# Minibinder design against a bacterial carboxymuconolactone decarboxylase-like domain-containing protein

Target sequence: MAHINLPEFEQMSPAIQEKARPILEKTGKLGEIFKLLAIDENIYNATDVMVQNYLLKQTHLPYFIKEAIALLISKENSCKMCVDVHKNIAKMLGIDEEQIASILEGIDAMDTEERVKELLRFCIRASRKDNYKITKEDIEHLKNLGWSDKEIVEAVAITGYFNYINTLSNVFGLGEEA

Starting binder: QTFADLDLDDDELEVVAKLLYLYYILYGIPFDIDDEDEWEESMETYFSYFGYDEEDEEIFDRLKRKAR

Predicted structure:
Amino acid sequence: MAHINLPEFEQMSPAIQEKARPILEKTGKLGEIFKLLAIDENIYNATDVMVQNYLLKQTHLPYFIKEAIALLISKENSCKMCVDVHKNIAKMLGIDEEQIASILEGIDAMDTEERVKELLRFCIRASRKDNYKITKEDIEHLKNLGWSDKEIVEAVAITGYFNYINTLSNVFGLGEEA
Amino acid sequence: QTFADLDLDDDELEVVAKLLYLYYILYGIPFDIDDEDEWEESMETYFSYFGYDEEDEEIFDRLKRKAR
Repeated sequence: MAHINLPEFEQMSPAIQEKARPILEKTGKLGEIFKLLAIDENIYNATDVMVQNYLLKQTHLPYFIKEAIALLISKENSCKMCVDVHKNIAKMLGIDEEQIASILEGIDAMDTEERVKELLRFCIRASRKDNYKITKEDIEHLKNLGWSDKEIVEAVAITGYFNYINTLSNVFGLGEEA
Repeated sequence: QTFADLDLDDDELEVVAKLLYLYYILYGIPFDIDDEDEWEESMETYFSYFGYDEEDEEIFDRLKRKAR
């Protein structure tokens, strides 16, 4: 059970009801994260813009890296529901179960390029409260490995997004049994 | 079977990313790539949520053929 009263369809704004209708018609239910975001249309819209522009669109980072960030940050933040959801998405995108297990074991265990591992290690650092200690030289190291400014900024933005959504999920107890 | 088995181009991957978000995050249920009825229902709910797009409809037709 979530730690806060989640709205039902009838309590949502007309704009959010239009978004909820196809979900409700398909499943007879609305997911807990959807209901949480639906509490405040501004929060729903801000979240939706981030998701649509960075997670759902083709961008500078391939979907493999986006899902690896999702898994790593969600594990770092102990968001079990977020980890479970993104394991399923990663699997459907063709990241096999061995690769997923390796990502969740830790970056060193991944079978991928060292420059990808370095970007992901940087994302872990970026997710932490002491990220203010990151220096210009740390950024230059990534650039020397061939990462562009746009790729680095996007990786950090996606990292921040998962901190944001993990915080909402964790604080309000989403995915917990009643 | 997963979407990786379908040898997708970039435009197809974008539709797939939206479909997976719709199913796994918004619906909270798995998508069955091998279920023909699921494909038809998924397209209708996809357009209801994201809005109709003729290019996306063509992509859905290609994805359905590749999954067969």

All structures and binding changes here are computed predictions, not measurements.

## Round 1: L20->D and S48->L

The L20->D, S48->L variant's predicted affinity for the target decreases, so the starting design remains the parent. In the binder's first helix, L20 lies against the target's hydrophobic I89, M92 and L93. Aspartate no longer reaches L93, and binder F3 loses its backbone hydrogen bond to target M92. In the second helix, L48 meets target P22 as serine does. A charge placed among nonpolar side chains is the likelier cause, though the mutations are not separated.

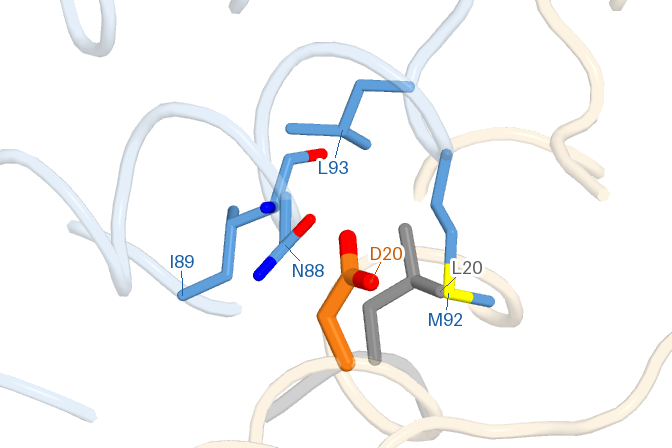
L20->D beside target N88, I89, M92 and L93, with the old side chain in gray, the new one in orange and target residues in blue. In every panel, a dashed line is a polar contact in that particular model; the text goes by what most predictions agree on, which may be fewer bonds.

## Round 2: Y23->M and I25->R

With Y23->M and I25->R, the binder is expected to bind the target less avidly, and the parent stays. Binder Y23 rests against target K26 and hydrogen-bonds to it, whereas methionine finds no stable partner. Binder I25 sits against target V85 and I89; arginine keeps V85 but trades I89 for I165, taking a charge into nonpolar surroundings. Either change could account for the loss.

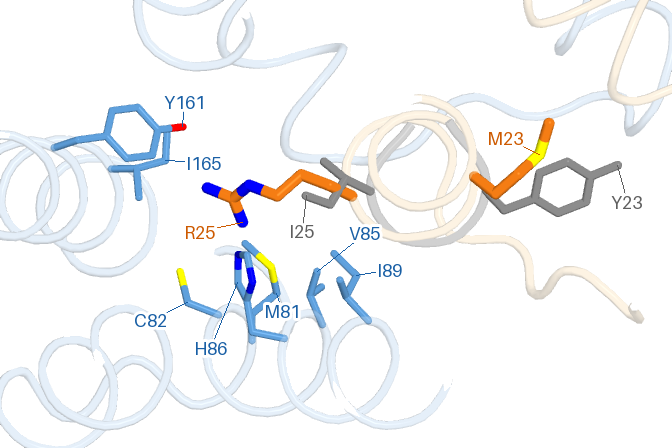
I25->R and Y23->M, with target M81, C82, V85, H86, I89, Y161 and I165.

## Round 3: A17->M and I25->V

Variant A17->M, I25->V is modelled as an improved binder and becomes the parent. In the first helix, A17 touches target L56 and Y63. The longer, flexible methionine keeps both and extends to target L93, plausibly filling hydrophobic space that alanine leaves empty. Valine at binder position 25 recedes, only grazing target I33, V85 and I89. The contacts point toward M17, but this round alone cannot assign the credit.

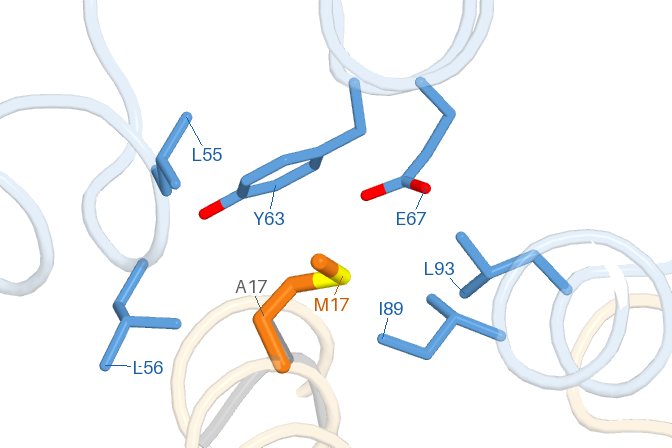
A17->M among target L55, L56, Y63, E67, I89 and L93.

## Round 4: E14->I and L20->V

The E14->I, L20->V variant's computed affinity falls sharply, and both mutations are dropped. Binder E14 lies along target K57 and Q58 and hydrogen-bonds to the Q58 backbone; isoleucine retains only a touch on Q58. At binder position 20, the shorter valine keeps target I89 but gives up M92 and L93. A polar contact and hydrophobic coverage disappear together, and both may matter.

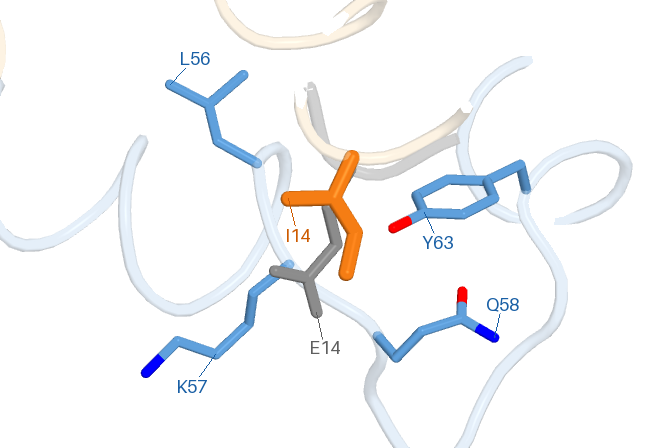
E14->I near target L56, K57, Q58 and Y63.

## Round 5: A4->G

With A4->G, the binder is predicted to bind more avidly, making this variant the new parent. Position 4 is in the binder's N-terminal loop, where alanine and glycine alike just skim target M92, L93 and G94. Elsewhere, binder E41 settles against target K26 and binder T2 leaves target G94. These contacts do not explain the gain; glycine may allow the loop a more comfortable backbone conformation.

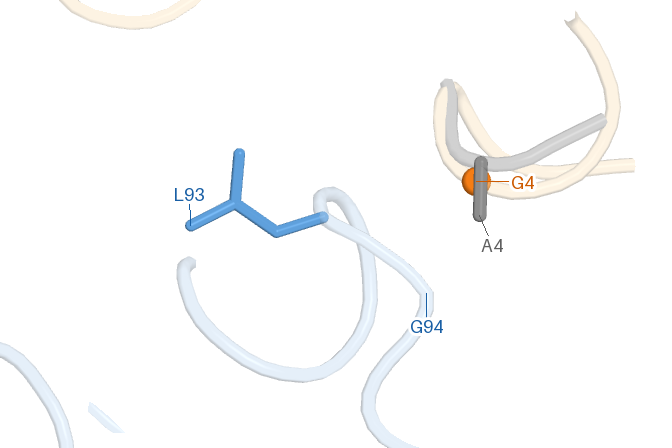
A4->G next to target L93 and G94.

## Round 6: D10->T

Variant D10->T is predicted to bind about as well as the parent, which is retained. Early in the first helix, binder D10 hydrogen-bonds to target Q58 through both backbone and side chain. Threonine stays in contact without those bonds, suggesting that they add little, perhaps because water can satisfy the same polar groups.

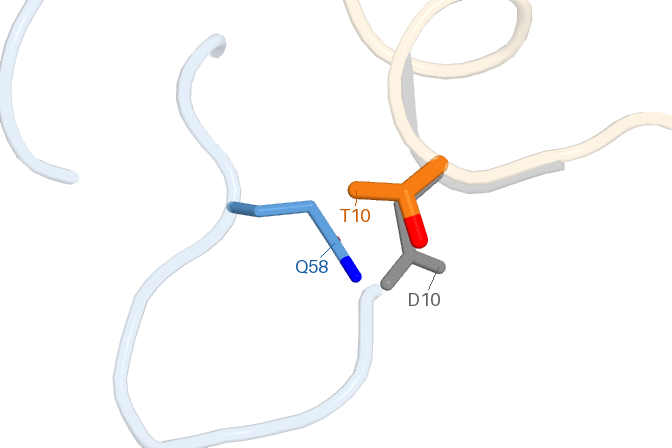
D10->T beside target Q58.

## Round 7: E14->D and Y27->V

The E14->D, Y27->V variant's predicted affinity is maintained, and the parent is unchanged. In this parent, E14 contacts only target K57. Aspartate keeps the charge and that contact while adding hydrogen bonds to target Q58 and Y63. Binder Y27 covers target I23, K26 and T27; valine keeps T27, meets K29 and makes a backbone hydrogen bond with target G31. The mutations may each be neutral, or they may offset one another.

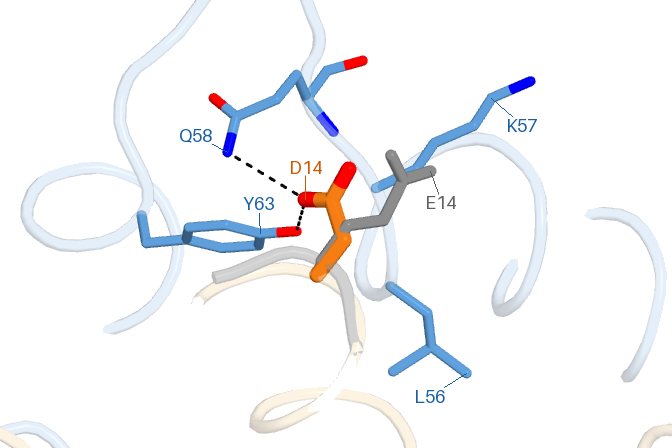
E14->D with target L56, K57, Q58 and Y63.

## Round 8: T45->I

With T45->I, the binder is expected to bind much as before, so the mutation is not kept. In the second helix, T45 only brushes target P22, while the more hydrophobic isoleucine rests firmly on the proline ring. Meanwhile, binder Y23 and Y27 lose touch with target K26. The contacts seem to be redistributed with no net benefit.

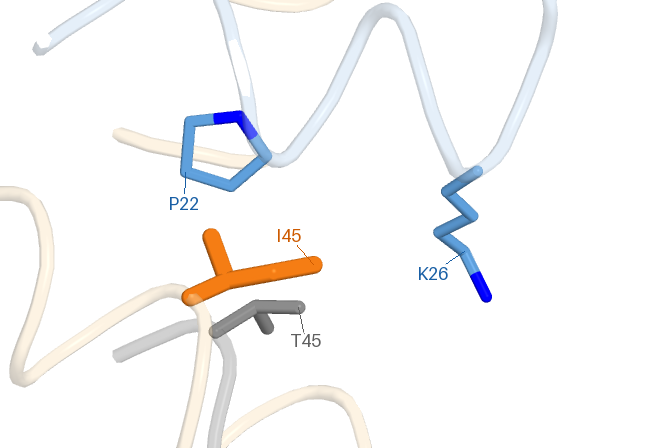
T45->I near target P22 and K26.

## Round 9: L13->Q

Variant L13->Q is modelled as equivalent to the parent and is not carried forward. Leucine and glutamine at this first-helix position both lean on target Y63. That a polar amide can stand in for leucine suggests the contact depends little on hydrophobic burial.

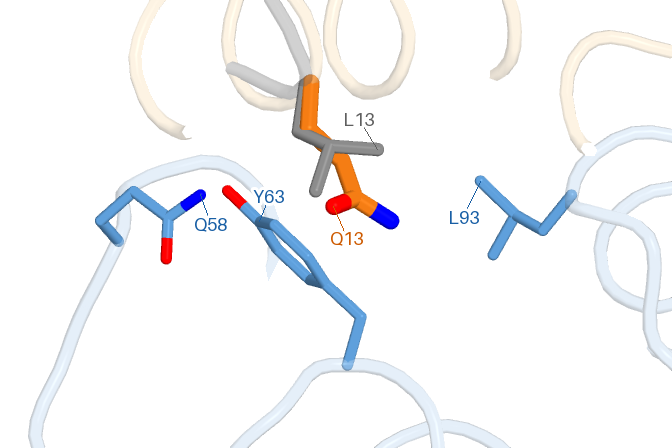
L13->Q with target Q58, Y63 and L93.

## Round 10: E41->D and T45->I

The E41->D, T45->I variant's computed affinity holds level, leaving the parent in place. Binder E41, in the second helix, forms a salt bridge with target K26, and the shorter aspartate preserves it. I45 this time only skims target P22, I23 and K26. Since T45->I alone makes no clear difference, either acid appears to serve at position 41.

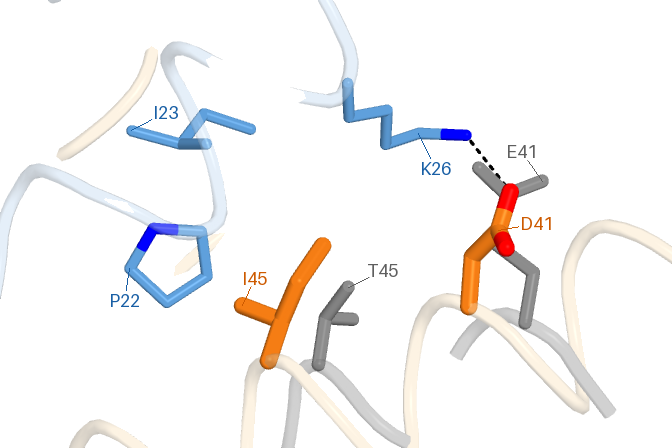
E41->D and T45->I facing target P22, I23 and K26.

## Round 11: F3->I and E14->R

With F3->I and E14->R, the binder is predicted to bind far less avidly, and the parent stands. Isoleucine in the N-terminal loop keeps F3's contact and backbone hydrogen bond with target M92. Arginine likewise stays against target K57, so the contacts alone do not explain the drop. Replacing an acid with a positive charge beside that lysine is a plausible cause, though the lost aromatic ring may also contribute.

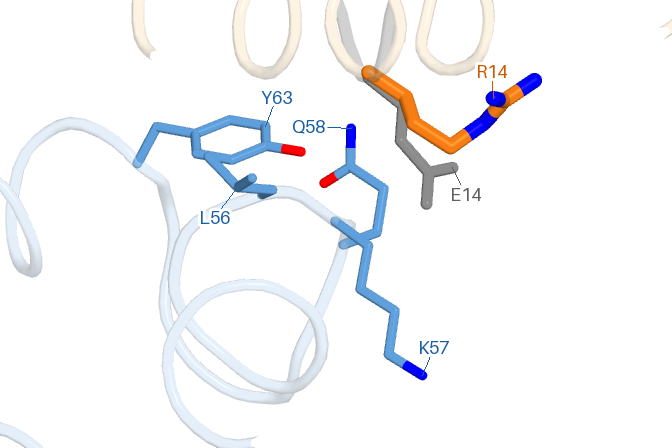
E14->R beside target L56, K57, Q58 and Y63.

## Round 12: L20->M and F50->L

Variant L20->M, F50->L is modelled as a compromised binder and is set aside. Methionine at binder position 20 reaches target I89 and M92 but misses L93, as aspartate and valine do. In the second helix, F50 lies against target L56; the smaller leucine loses it and only grazes target Q52. Both mutations remain hydrophobic, so shape and reach probably matter at one or both sites.

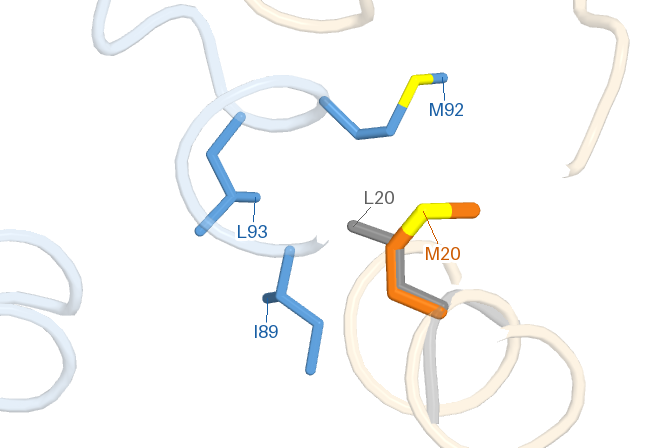
L20->M against target I89, M92 and L93.

## Round 13: Y23->E

The Y23->E variant's predicted affinity decreases, so the parent keeps its tyrosine. The Y23 ring lies against target K26. Glutamate forms a salt bridge with that lysine, and binder S42 gains a hydrogen bond to it, but the bridges from binder E38 and E41 disappear. The new acid seems to compete for a charge that is already paired, while giving up the ring's contact surface.

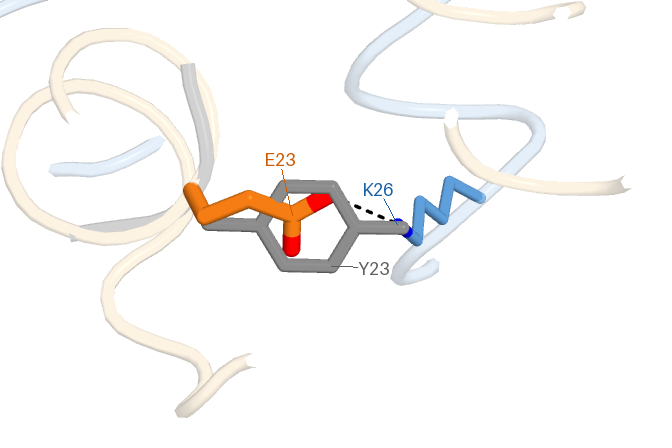
E23 replacing Y23 beside target K26.

## Round 14: E38->Q

With E38->Q, the binder is expected to bind about as avidly as the parent, which stays. Binder E38, in the second helix, has a salt bridge to target K26, whereas neutral glutamine hardly reaches it. This bridge appears dispensable, perhaps because binder E41 still pairs with the lysine.

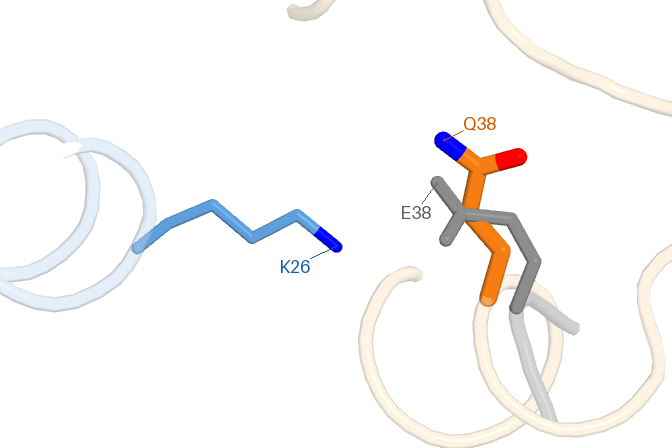
E38->Q near target K26.

## Round 15: V25->I

Variant V25->I is computed to match the parent in binding, and valine is retained. Restoring the original isoleucine turns glancing contacts with target V85 and I89 into firm ones, without a clear gain. Because the two residues are interchangeable here, the predicted improvement in round 3 most likely comes from A17->M.

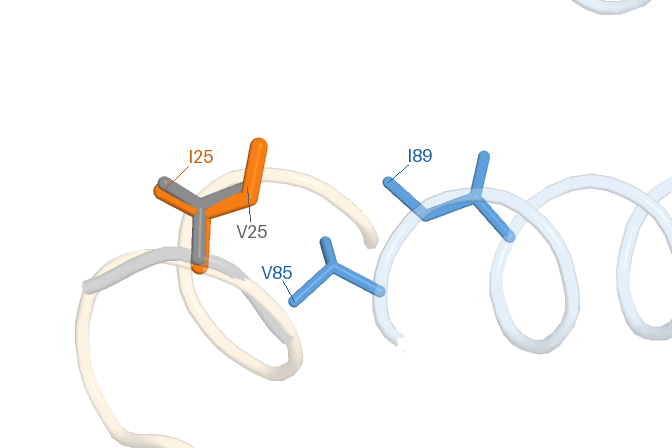
V25->I against target V85 and I89.

## Round 16: L13->I and M17->Y

The L13->I, M17->Y variant's modelled affinity decreases, and neither mutation is adopted. Binder I13 keeps leucine's contact with target Y63. Y17 retains methionine's partners, adds target L55 and I89, and hydrogen-bonds to target E67. However, binder D10 loses its backbone hydrogen bond to target Q58, and binder L26 and Y27 leave target I23 and T27, respectively. The rigid ring may shift the helix despite its extra contacts, although an effect of I13 cannot be excluded.

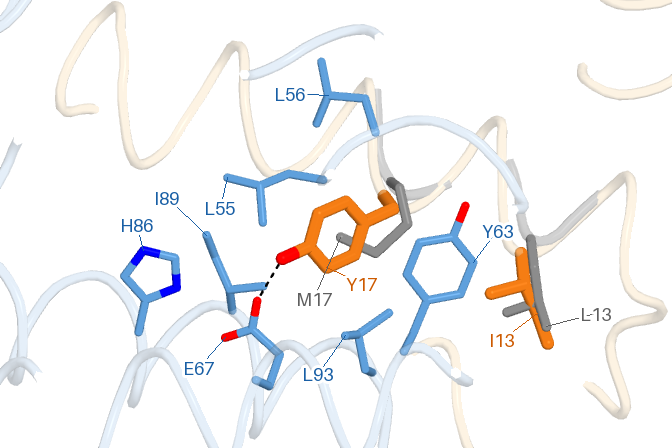
M17->Y and L13->I, with target L55, L56, Y63, E67, H86, I89 and L93.

## Round 17: L13->P

With L13->P, the binder is predicted to bind just as before, so the parent remains. Proline keeps the contact with target Y63, while binder M17 gains target I89 and binder D10 eases away from target Q58. Proline usually disrupts helices, but this position may be close enough to the helix's start to accommodate it.

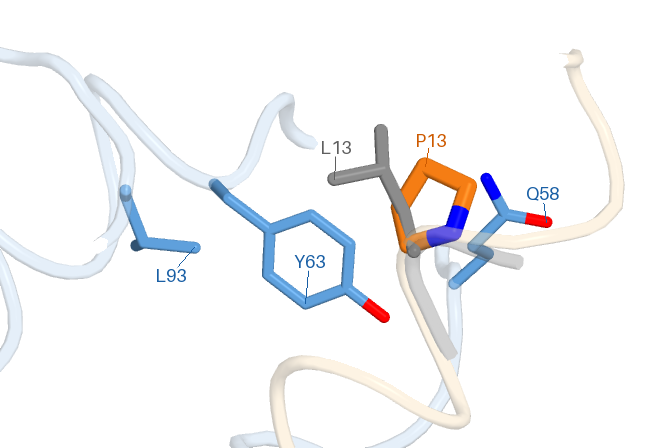
L13->P with target Q58, Y63 and L93.

## Round 18: M17->W and F31->E

Variant M17->W, F31->E is modelled as a severely compromised binder and is dropped. Tryptophan keeps target L56, Y63 and L93 and adds K66, but binder D10 again loses its backbone hydrogen bond to target Q58, as with Y17. Binder F31, in the loop between the helices, lightly touches target M92; glutamate has no lasting target contact. Crowding at position 17 is plausible, and so is a loss of F31's support for the binder's own fold.

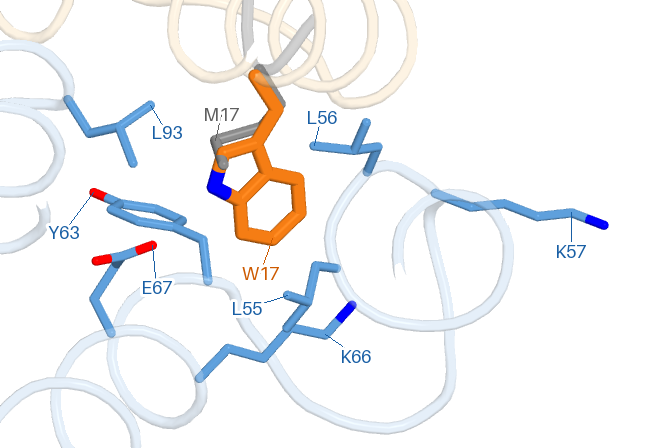
M17->W among target L55, L56, K57, Y63, K66, E67 and L93.

## The resulting design

The best design is the round 5 variant, carrying A4->G, A17->M and I25->V. Its interface is modelled with confidence, and it is predicted to bind better than the starting design.

Final binder: QTFGDLDLDDDELEVVMKLLYLYYVLYGIPFDIDDEDEWEESMETYFSYFGYDEEDEEIFDRLKRKAR

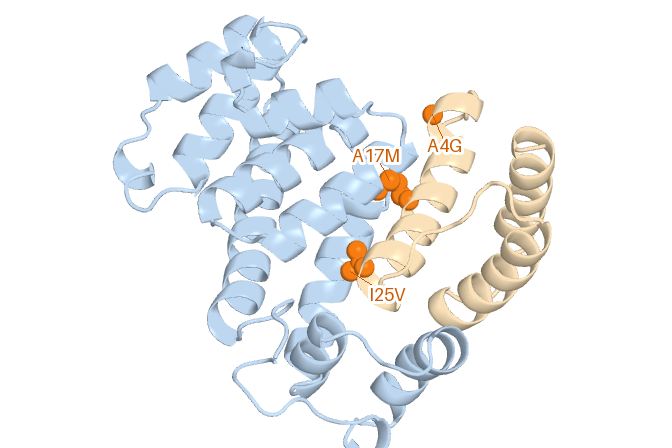
The whole final complex, with the target in pale blue, the binder in pale orange and side chains that differ from the start as orange spheres.

## What this target wants

The predictions favor a first helix that covers the target's hydrophobic surface with well-fitted side chains. Binder position 17 suits a flexible methionine spanning target L56, Y63 and L93, while variants with bulky aromatics there fare worse. Position 20 is best left as leucine against target I89, M92 and L93, though every alternative comes paired with another mutation. Position 25 accepts valine or isoleucine. Binder Y21, Y24 and Y49 also contribute contacts but are untested. F3 against target M92 and F50 against target L56 are worth keeping, and glycine is favored over alanine at position 4.

Around the target's lysines, the predictions favor an acid at binder position 14 beside K57, and tyrosine at 23 with an acid at 41 beside K26. Binder positions 10, 13, 38 and 45 tolerate the single changes tried, without gain. The changes to avoid, judging mostly from paired mutations, are charges at 20 or 25, arginine or isoleucine at 14, large rings at 17 and an extra acid at 23. Added contacts alone do not reliably raise predicted affinity.